Interviewer: The starting design is a 63-residue minibinder against a DUF5753 domain-containing protein from Actinomycetes.

The target sequence is MHDPRWLAAVPEAELVVALDEVGEHAARGHRVTVLIDLVPDNVSVLRGLAAEAVGEGARKVRVRPHGVDRVDLVYAAVELGRIAEDDAVEVQFDVTSAALLRADPAAFVRVDPFVVRSDGTVVPICAGLEDYALGTLGSFDDLVAAYDPEPVRDLCRVALTRALADTGPLVSWYEHLIRTAAEMRSGC

The binder begins as MEIREAILIDEDGRPNPVIIIELDDGSFTLVFLGEETTIKFAKNEEKAERILRKFAGEEIIYL

Folding the sequences together gives this model.
């Protein structure tokens, strides 16, 4: 099986792959989400990258910004809007807004969704939070039942205070989480 | 290009912000800021309003 063996243990999981893996997984009949890391150097070609993934068979395009300023976040949203014109393609952009952070901060203090990495490691929320891993996937229910969620909740609370200082219509929430995690690790 | 913000009150009564980006060609990019941030396209204002109404239960609050 080309897929990781843990995939059978979580049949409802979203299969998230890099751009160069989309064609293989889509040809095997999987519902494929491409994850595109948006960086300053690739903002100008984002629509081309997303269109390539769709052409290879991706059903969902997920974009996660790293180090992209607020003007380029808006530009990226517009470019992704052109891909979203195809109703058969779902587009997710891993940003939020200062308005949502203020209106419902409790919604950002969470441990889900859980992400299963290709090696079977289960982490909360997003890749990059490996210090908060639940463990290696065997029984998902057992991992969740044994997991102490408070360190992740504390991470979210710290990241939230920092994200609320961010101005502009779009805020890179996952980047705030990952950066905060790295800072807290170095303070230990 | 013009950027506006609105709050959509969904059928559960919860506020859901949306960023409304009007492009120079009259099309719209709608950034729905909920649990997952999703992006929708509308080729004109009529379609954009139709999409916004689908997400809103009773009310759209323009900011």

How does it sit?

Designer: Its strands lie against a target helix. Binder I21, L23 and T29 gather around target V78, while binder D25 and S27 engage target R82. The fourth strand pairs with the target's backbone at V91 and F93, and carries I39 and F41 into the interface. All structures and effects on binding here come from computation, not experiment.

Interviewer: What does M1E do at the binder's tip?

Designer: The mutant ranks level with the parent, the best design so far. Methionine rests against target V78, whereas glutamate only grazes target V74. Other binder residues also cover V78, which may make this contact dispensable.

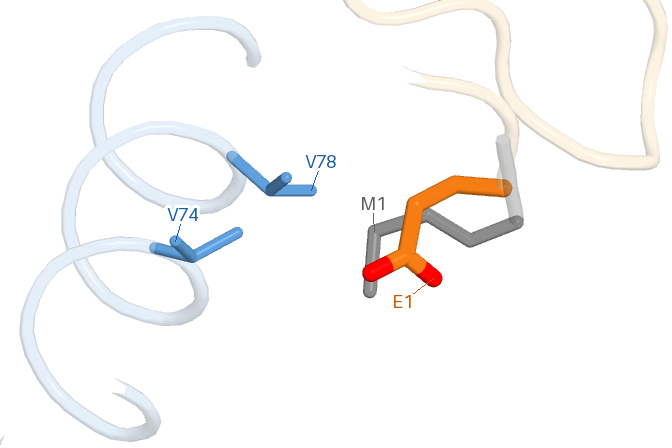
M1E beside target V74 and V78, with the old side chain gray, the new one orange and target residues blue. Dashes in these pictures mark polar contacts in a single prediction; the discussion ignores those that don't recur across predictions.

Interviewer: What about L23D, in the second strand?

Designer: It is predicted to be tolerated. Leucine's hydrophobic contact with target V78 gives way to a salt bridge with target R82. One plausibly offsets the other, and the parent stays.

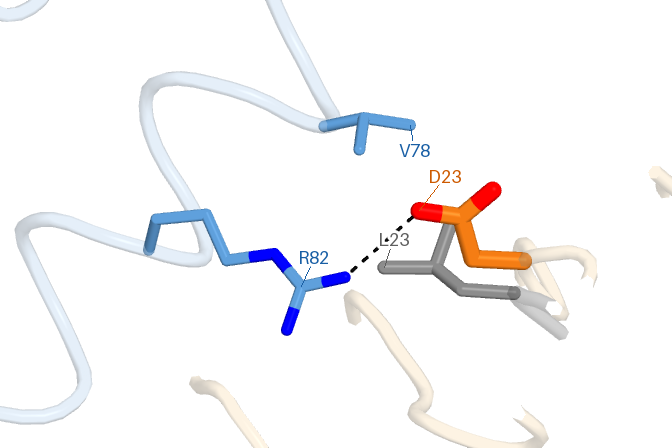
L23D with target V78 and R82.

Interviewer: And S27W, in the third strand?

Designer: The predicted effect is neutral. Serine's hydrogen bond to target R82 goes, and tryptophan leans on target E85. The binder shifts, bringing its E5 to target R70, W173 and L177 but losing contacts with target V78, S97 and L100. With no net gain, it isn't kept.

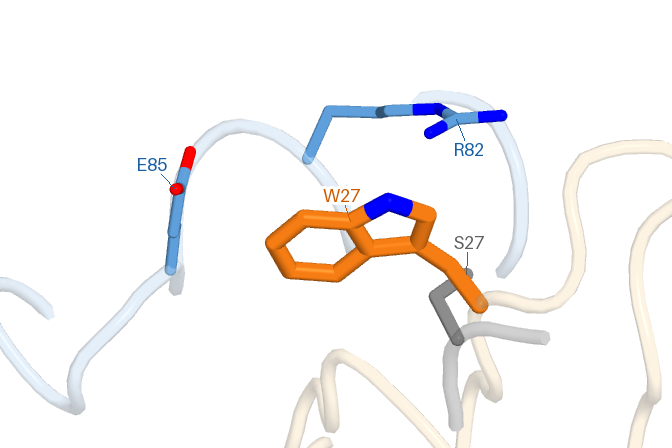
S27W near target R82 and E85.

Interviewer: How does I39L fare in the fourth strand?

Designer: It ranks about the same, so isoleucine stays. Isoleucine nestles among target A77, L80, V91 and F93, with a backbone hydrogen bond to V91. Leucine loses its links to V91 but keeps the rest, apparently enough for this hydrophobic pocket.

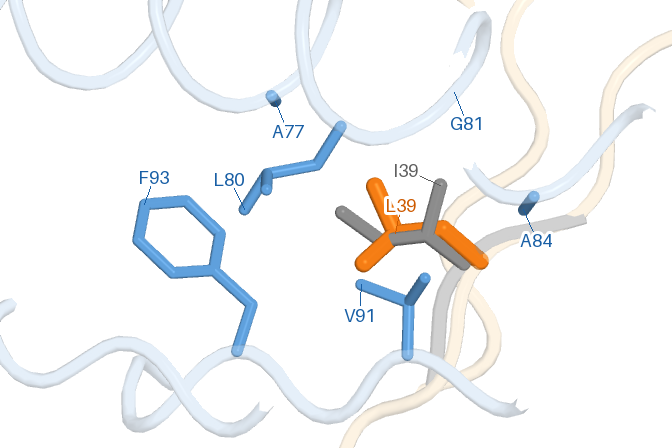
I39L among target A77, L80, G81, A84, V91 and F93.

Interviewer: What if the replacement is I39Q?

Designer: That is predicted to be severely damaging. No reliable binding arrangement emerges, so there are no new contacts to read. Glutamine's amide needs hydrogen-bond partners, which the target's nonpolar side chains here probably cannot supply.

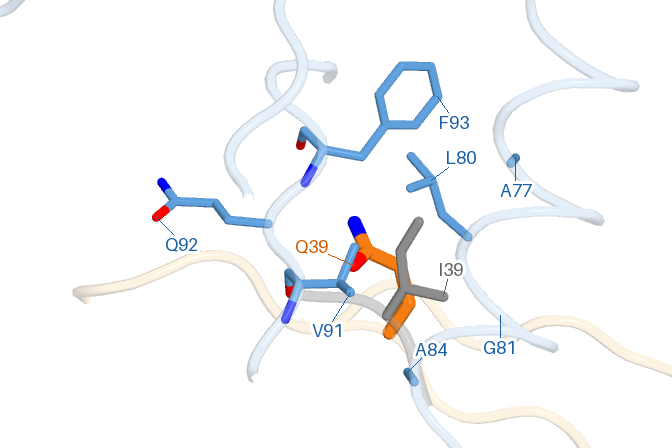
I39Q with target A77, L80, G81, A84, V91, Q92 and F93.

Interviewer: What happens with L23W?

Designer: The mutant ranks far lower, and its position on the target becomes uncertain. Since leucine and the smaller aspartate are both accommodated, I suspect tryptophan is too bulky for the space by target V78 and R82.

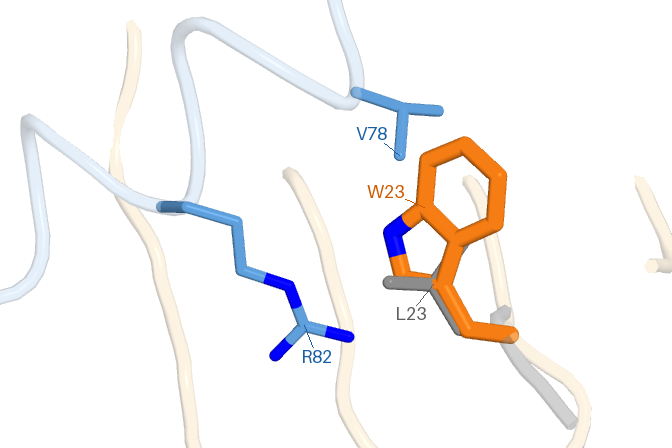
L23W laid onto the parent's pose, beside target V78 and R82.

Interviewer: And I39H?

Designer: It is predicted to weaken binding greatly, leaving no trustworthy model of the complex. Histidine's polar, rigid ring seems a poor substitute for an aliphatic chain against target L80 and F93.

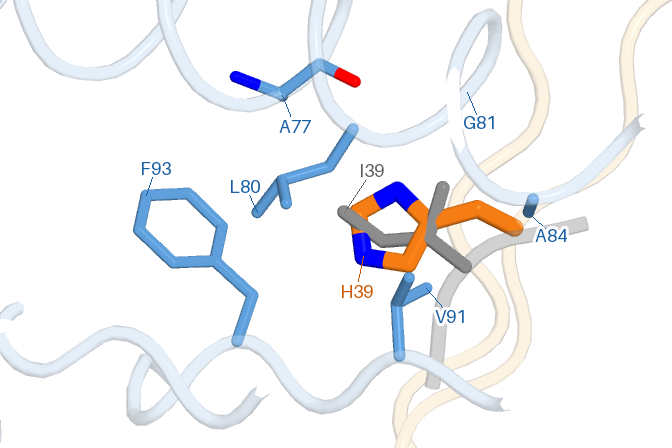
I39H amid target A77, L80, G81, A84, V91 and F93.

Interviewer: What does I19V do in the second strand?

Designer: The ranking is essentially unchanged. Isoleucine only brushes the target loop at P169 and L170, while the shorter valine settles against L170. Binder I3 also reaches target P169, and binder T37 gains a hydrogen bond to the backbone of target F93. These additions bring no clear benefit, and the parent stands.

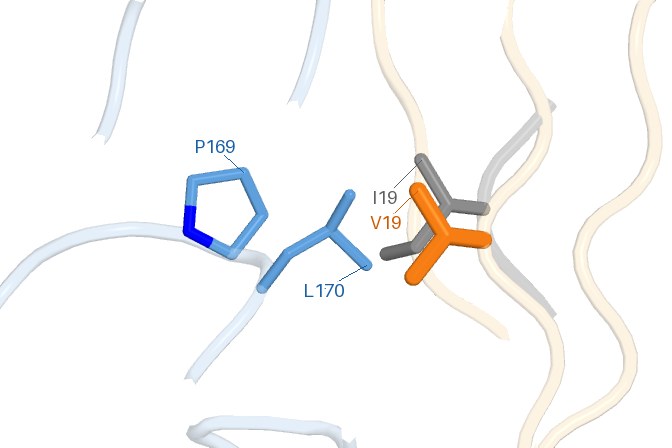
I19V next to target P169 and L170.

Interviewer: How about L23F?

Designer: The predicted effect is strongly negative, with no dependable placement of the binder. Phenylalanine is hydrophobic like the leucine touching target V78, so size or shape is the likelier problem, as with tryptophan.

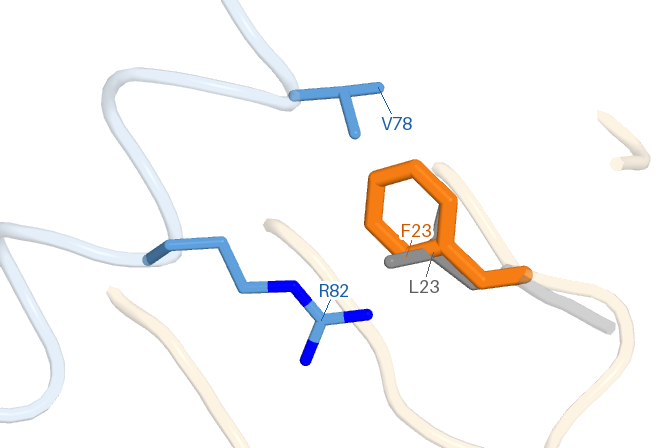
L23F superimposed on the parent's pose, with target V78 and R82.

Interviewer: What comes of V31T, in the third strand?

Designer: It ranks lower, and the docking is uncertain. Valine makes only glancing contact with target A77 and L170, which explains little. Threonine has a similar shape, so its hydroxyl may be unwelcome in these nonpolar surroundings.

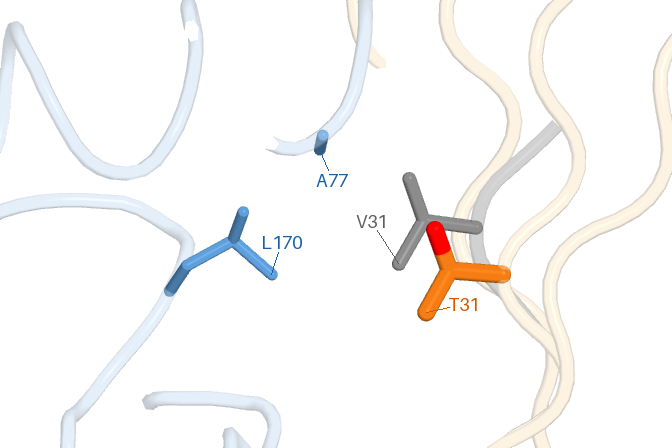
V31T with target A77 and L170.

Interviewer: And I39K?

Designer: It is predicted to be highly damaging, and no convincing complex forms in the model. Putting lysine where isoleucine meets target L80, V91 and F93 would presumably bury a charge without a partner.

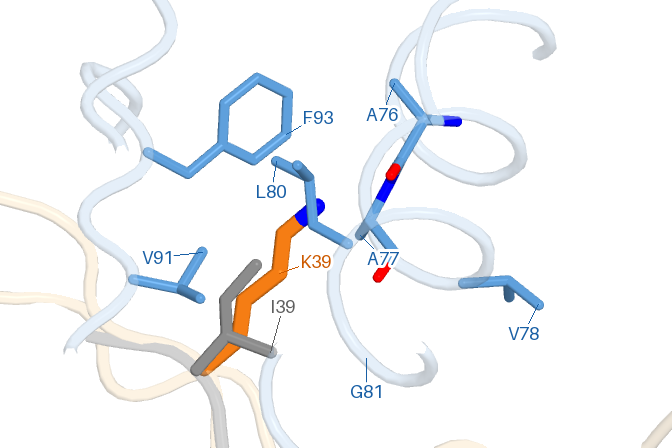
I39K overlaid on the parent's pose, among target A76, A77, V78, L80, G81, V91 and F93.

Interviewer: What about lysine in the second strand, L23K?

Designer: That is predicted to weaken binding, again without a reliable arrangement. Leucine's contact with target V78 is put at risk, and where aspartate can pair with target R82, a long, positive side chain would likely be repelled.

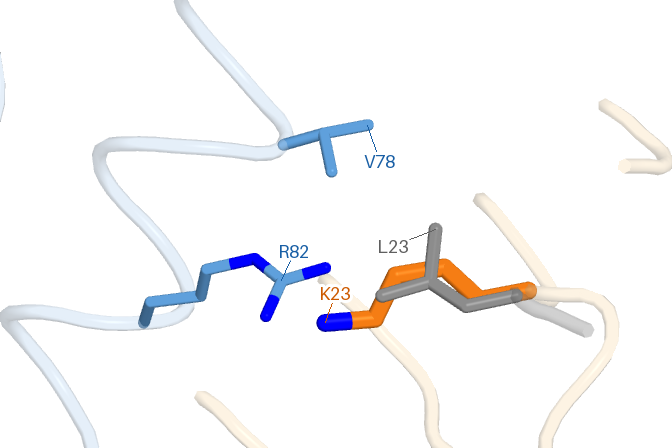
L23K close to target V78 and R82.

Interviewer: What does I7F do in the first strand?

Designer: The modelled interaction gets much stronger. Isoleucine has no consistent contact with the target, but phenylalanine reaches A99, L100 and A103 on a target helix. Covering that hydrophobic patch probably explains the gain. Nearby, binder P17 picks up target S97, while binder E36 loses target Q92 and binder T37 switches its hydrogen bond from the backbone of target V95 to that of F93. This mutant becomes the parent.

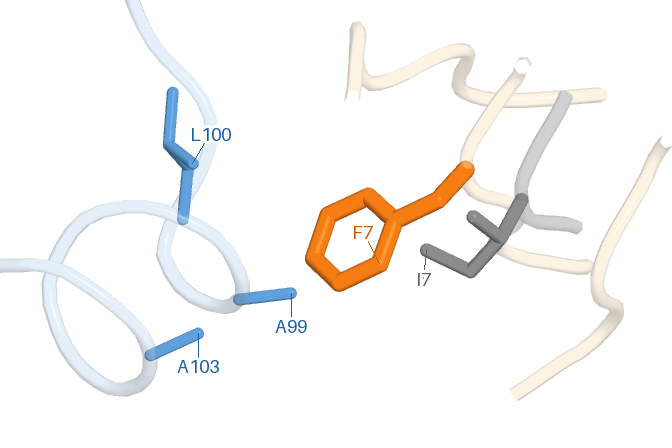
I7F with target A99, L100 and A103.

Interviewer: And I19V on this parent?

Designer: Here it is predicted to be advantageous, and it is carried forward. Valine lies against both target P169 and L170, which isoleucine merely skims, and binder I3 reaches P169 too. That seems to outweigh losing binder M1's contact with target V78 and the hydrogen bonds from binder S27 and T37. The same replacement is neutral without F7, so its value appears to depend on the background, perhaps through how the binder is seated.

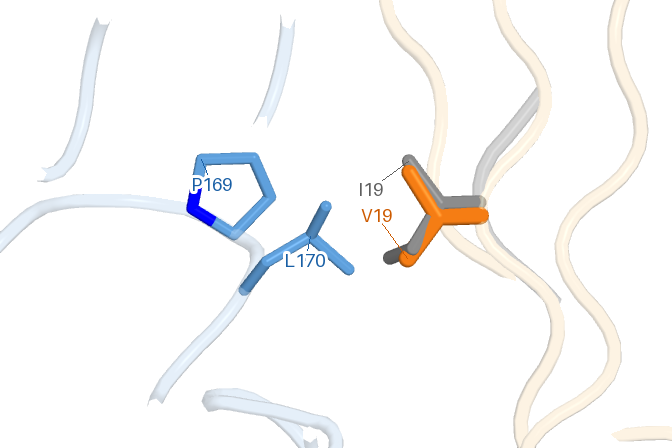
I19V alongside target P169 and L170.

Interviewer: How does F41Y fare in the fourth strand?

Designer: It ranks far below the parent. Tyrosine keeps phenylalanine's contacts with target G81, R82 and E85 and adds a hydrogen bond to R82. However, the binder moves: its I3 and E5 leave target P169, and its F7 loses target A99 while meeting T180 and A181. Accommodating the hydroxyl may cost more than the new bond returns.

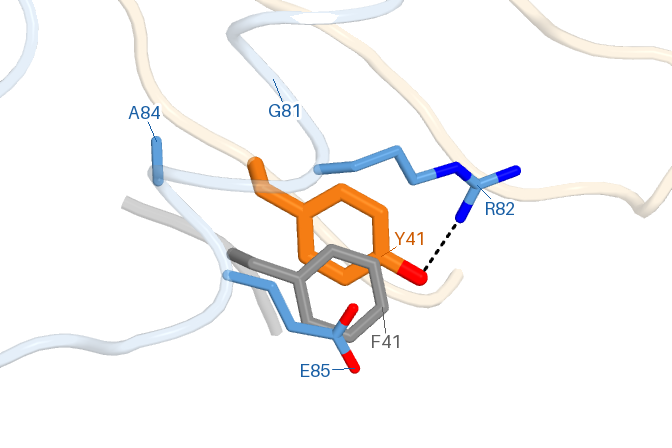
F41Y with target G81, R82, A84 and E85.

Interviewer: What about I39V?

Designer: The modelled interaction gets much weaker. Valine keeps the contacts with target L80 and V91, including the backbone hydrogen bond, but falls short of F93. Binder F7 also loses target A103, and binder T38 its hydrogen bond to target V91. New contacts from binder S27 and T37 don't compensate. Given that leucine is tolerated, the pocket seems to need that much hydrophobic bulk.

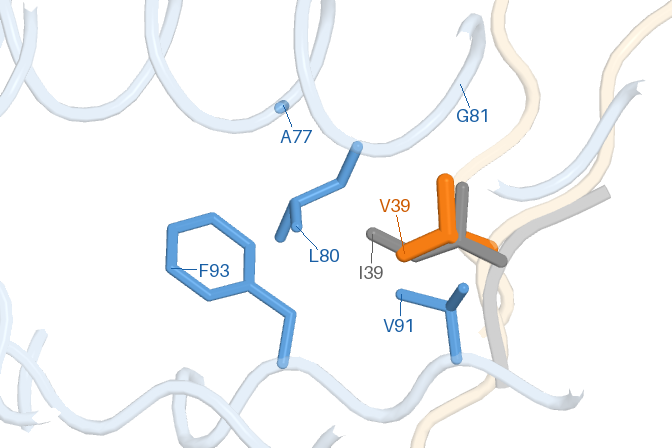
I39V among target A77, L80, G81, V91 and F93.

Interviewer: And K40E, next door?

Designer: Its predicted effect is strongly negative. Lysine only grazes target A84 and glutamate has no lasting contact, so direct contacts say little. Binder T38 and I39 both lose their hydrogen bonds to the backbone of target V91, although binder E36 regains target K60 and Q92, close to the like-charged target E90. The charge reversal may unsettle the strand pairing on this acidic stretch of the target.

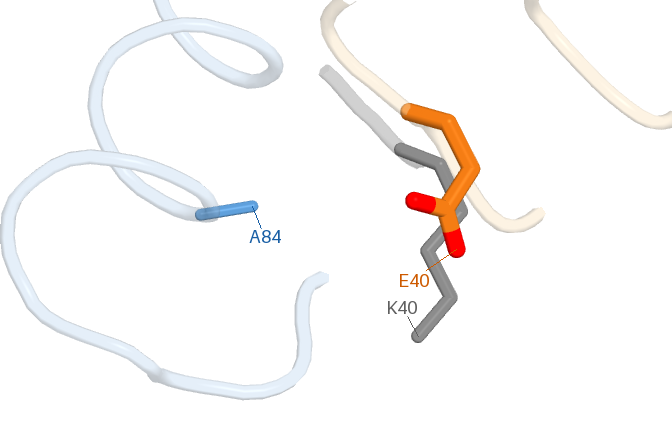
K40E near target A84.

Interviewer: Which design comes out best overall?

Designer: The one with I7F and I19V, which ranks far above the start and has a confidently predicted interface.

Its sequence is MEIREAFLIDEDGRPNPVVIIELDDGSFTLVFLGEETTIKFAKNEEKAERILRKFAGEEIIYL

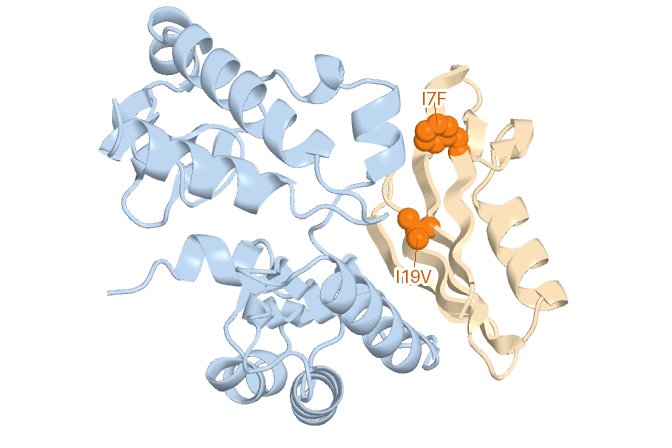
The final complex, with the target pale blue, the binder pale orange and the side chains that differ from the start as orange spheres.

Interviewer: So what does this target want from a binder?

Designer: The predictions favor well-fitted hydrophobic side chains alongside a strand paired with the target's backbone at V91. Binder position 39 needs isoleucine or, on the starting design, leucine to reach target L80 and F93; smaller, polar or charged replacements fare badly. Phenylalanine at binder position 7 covers target A99, L100 and A103, and with it in place, valine at 19 suits target P169 and L170. Binder position 23 takes leucine against target V78 or aspartate against target R82, but neither aromatic rings nor lysine.

Elsewhere on the binder, they favor keeping V31 and F41 free of an added hydroxyl and avoiding glutamate in place of K40, while positions 1 and 27 look more forgiving. An extra hydrogen bond or salt bridge does not by itself improve predicted binding, particularly when established contacts are lost along the way.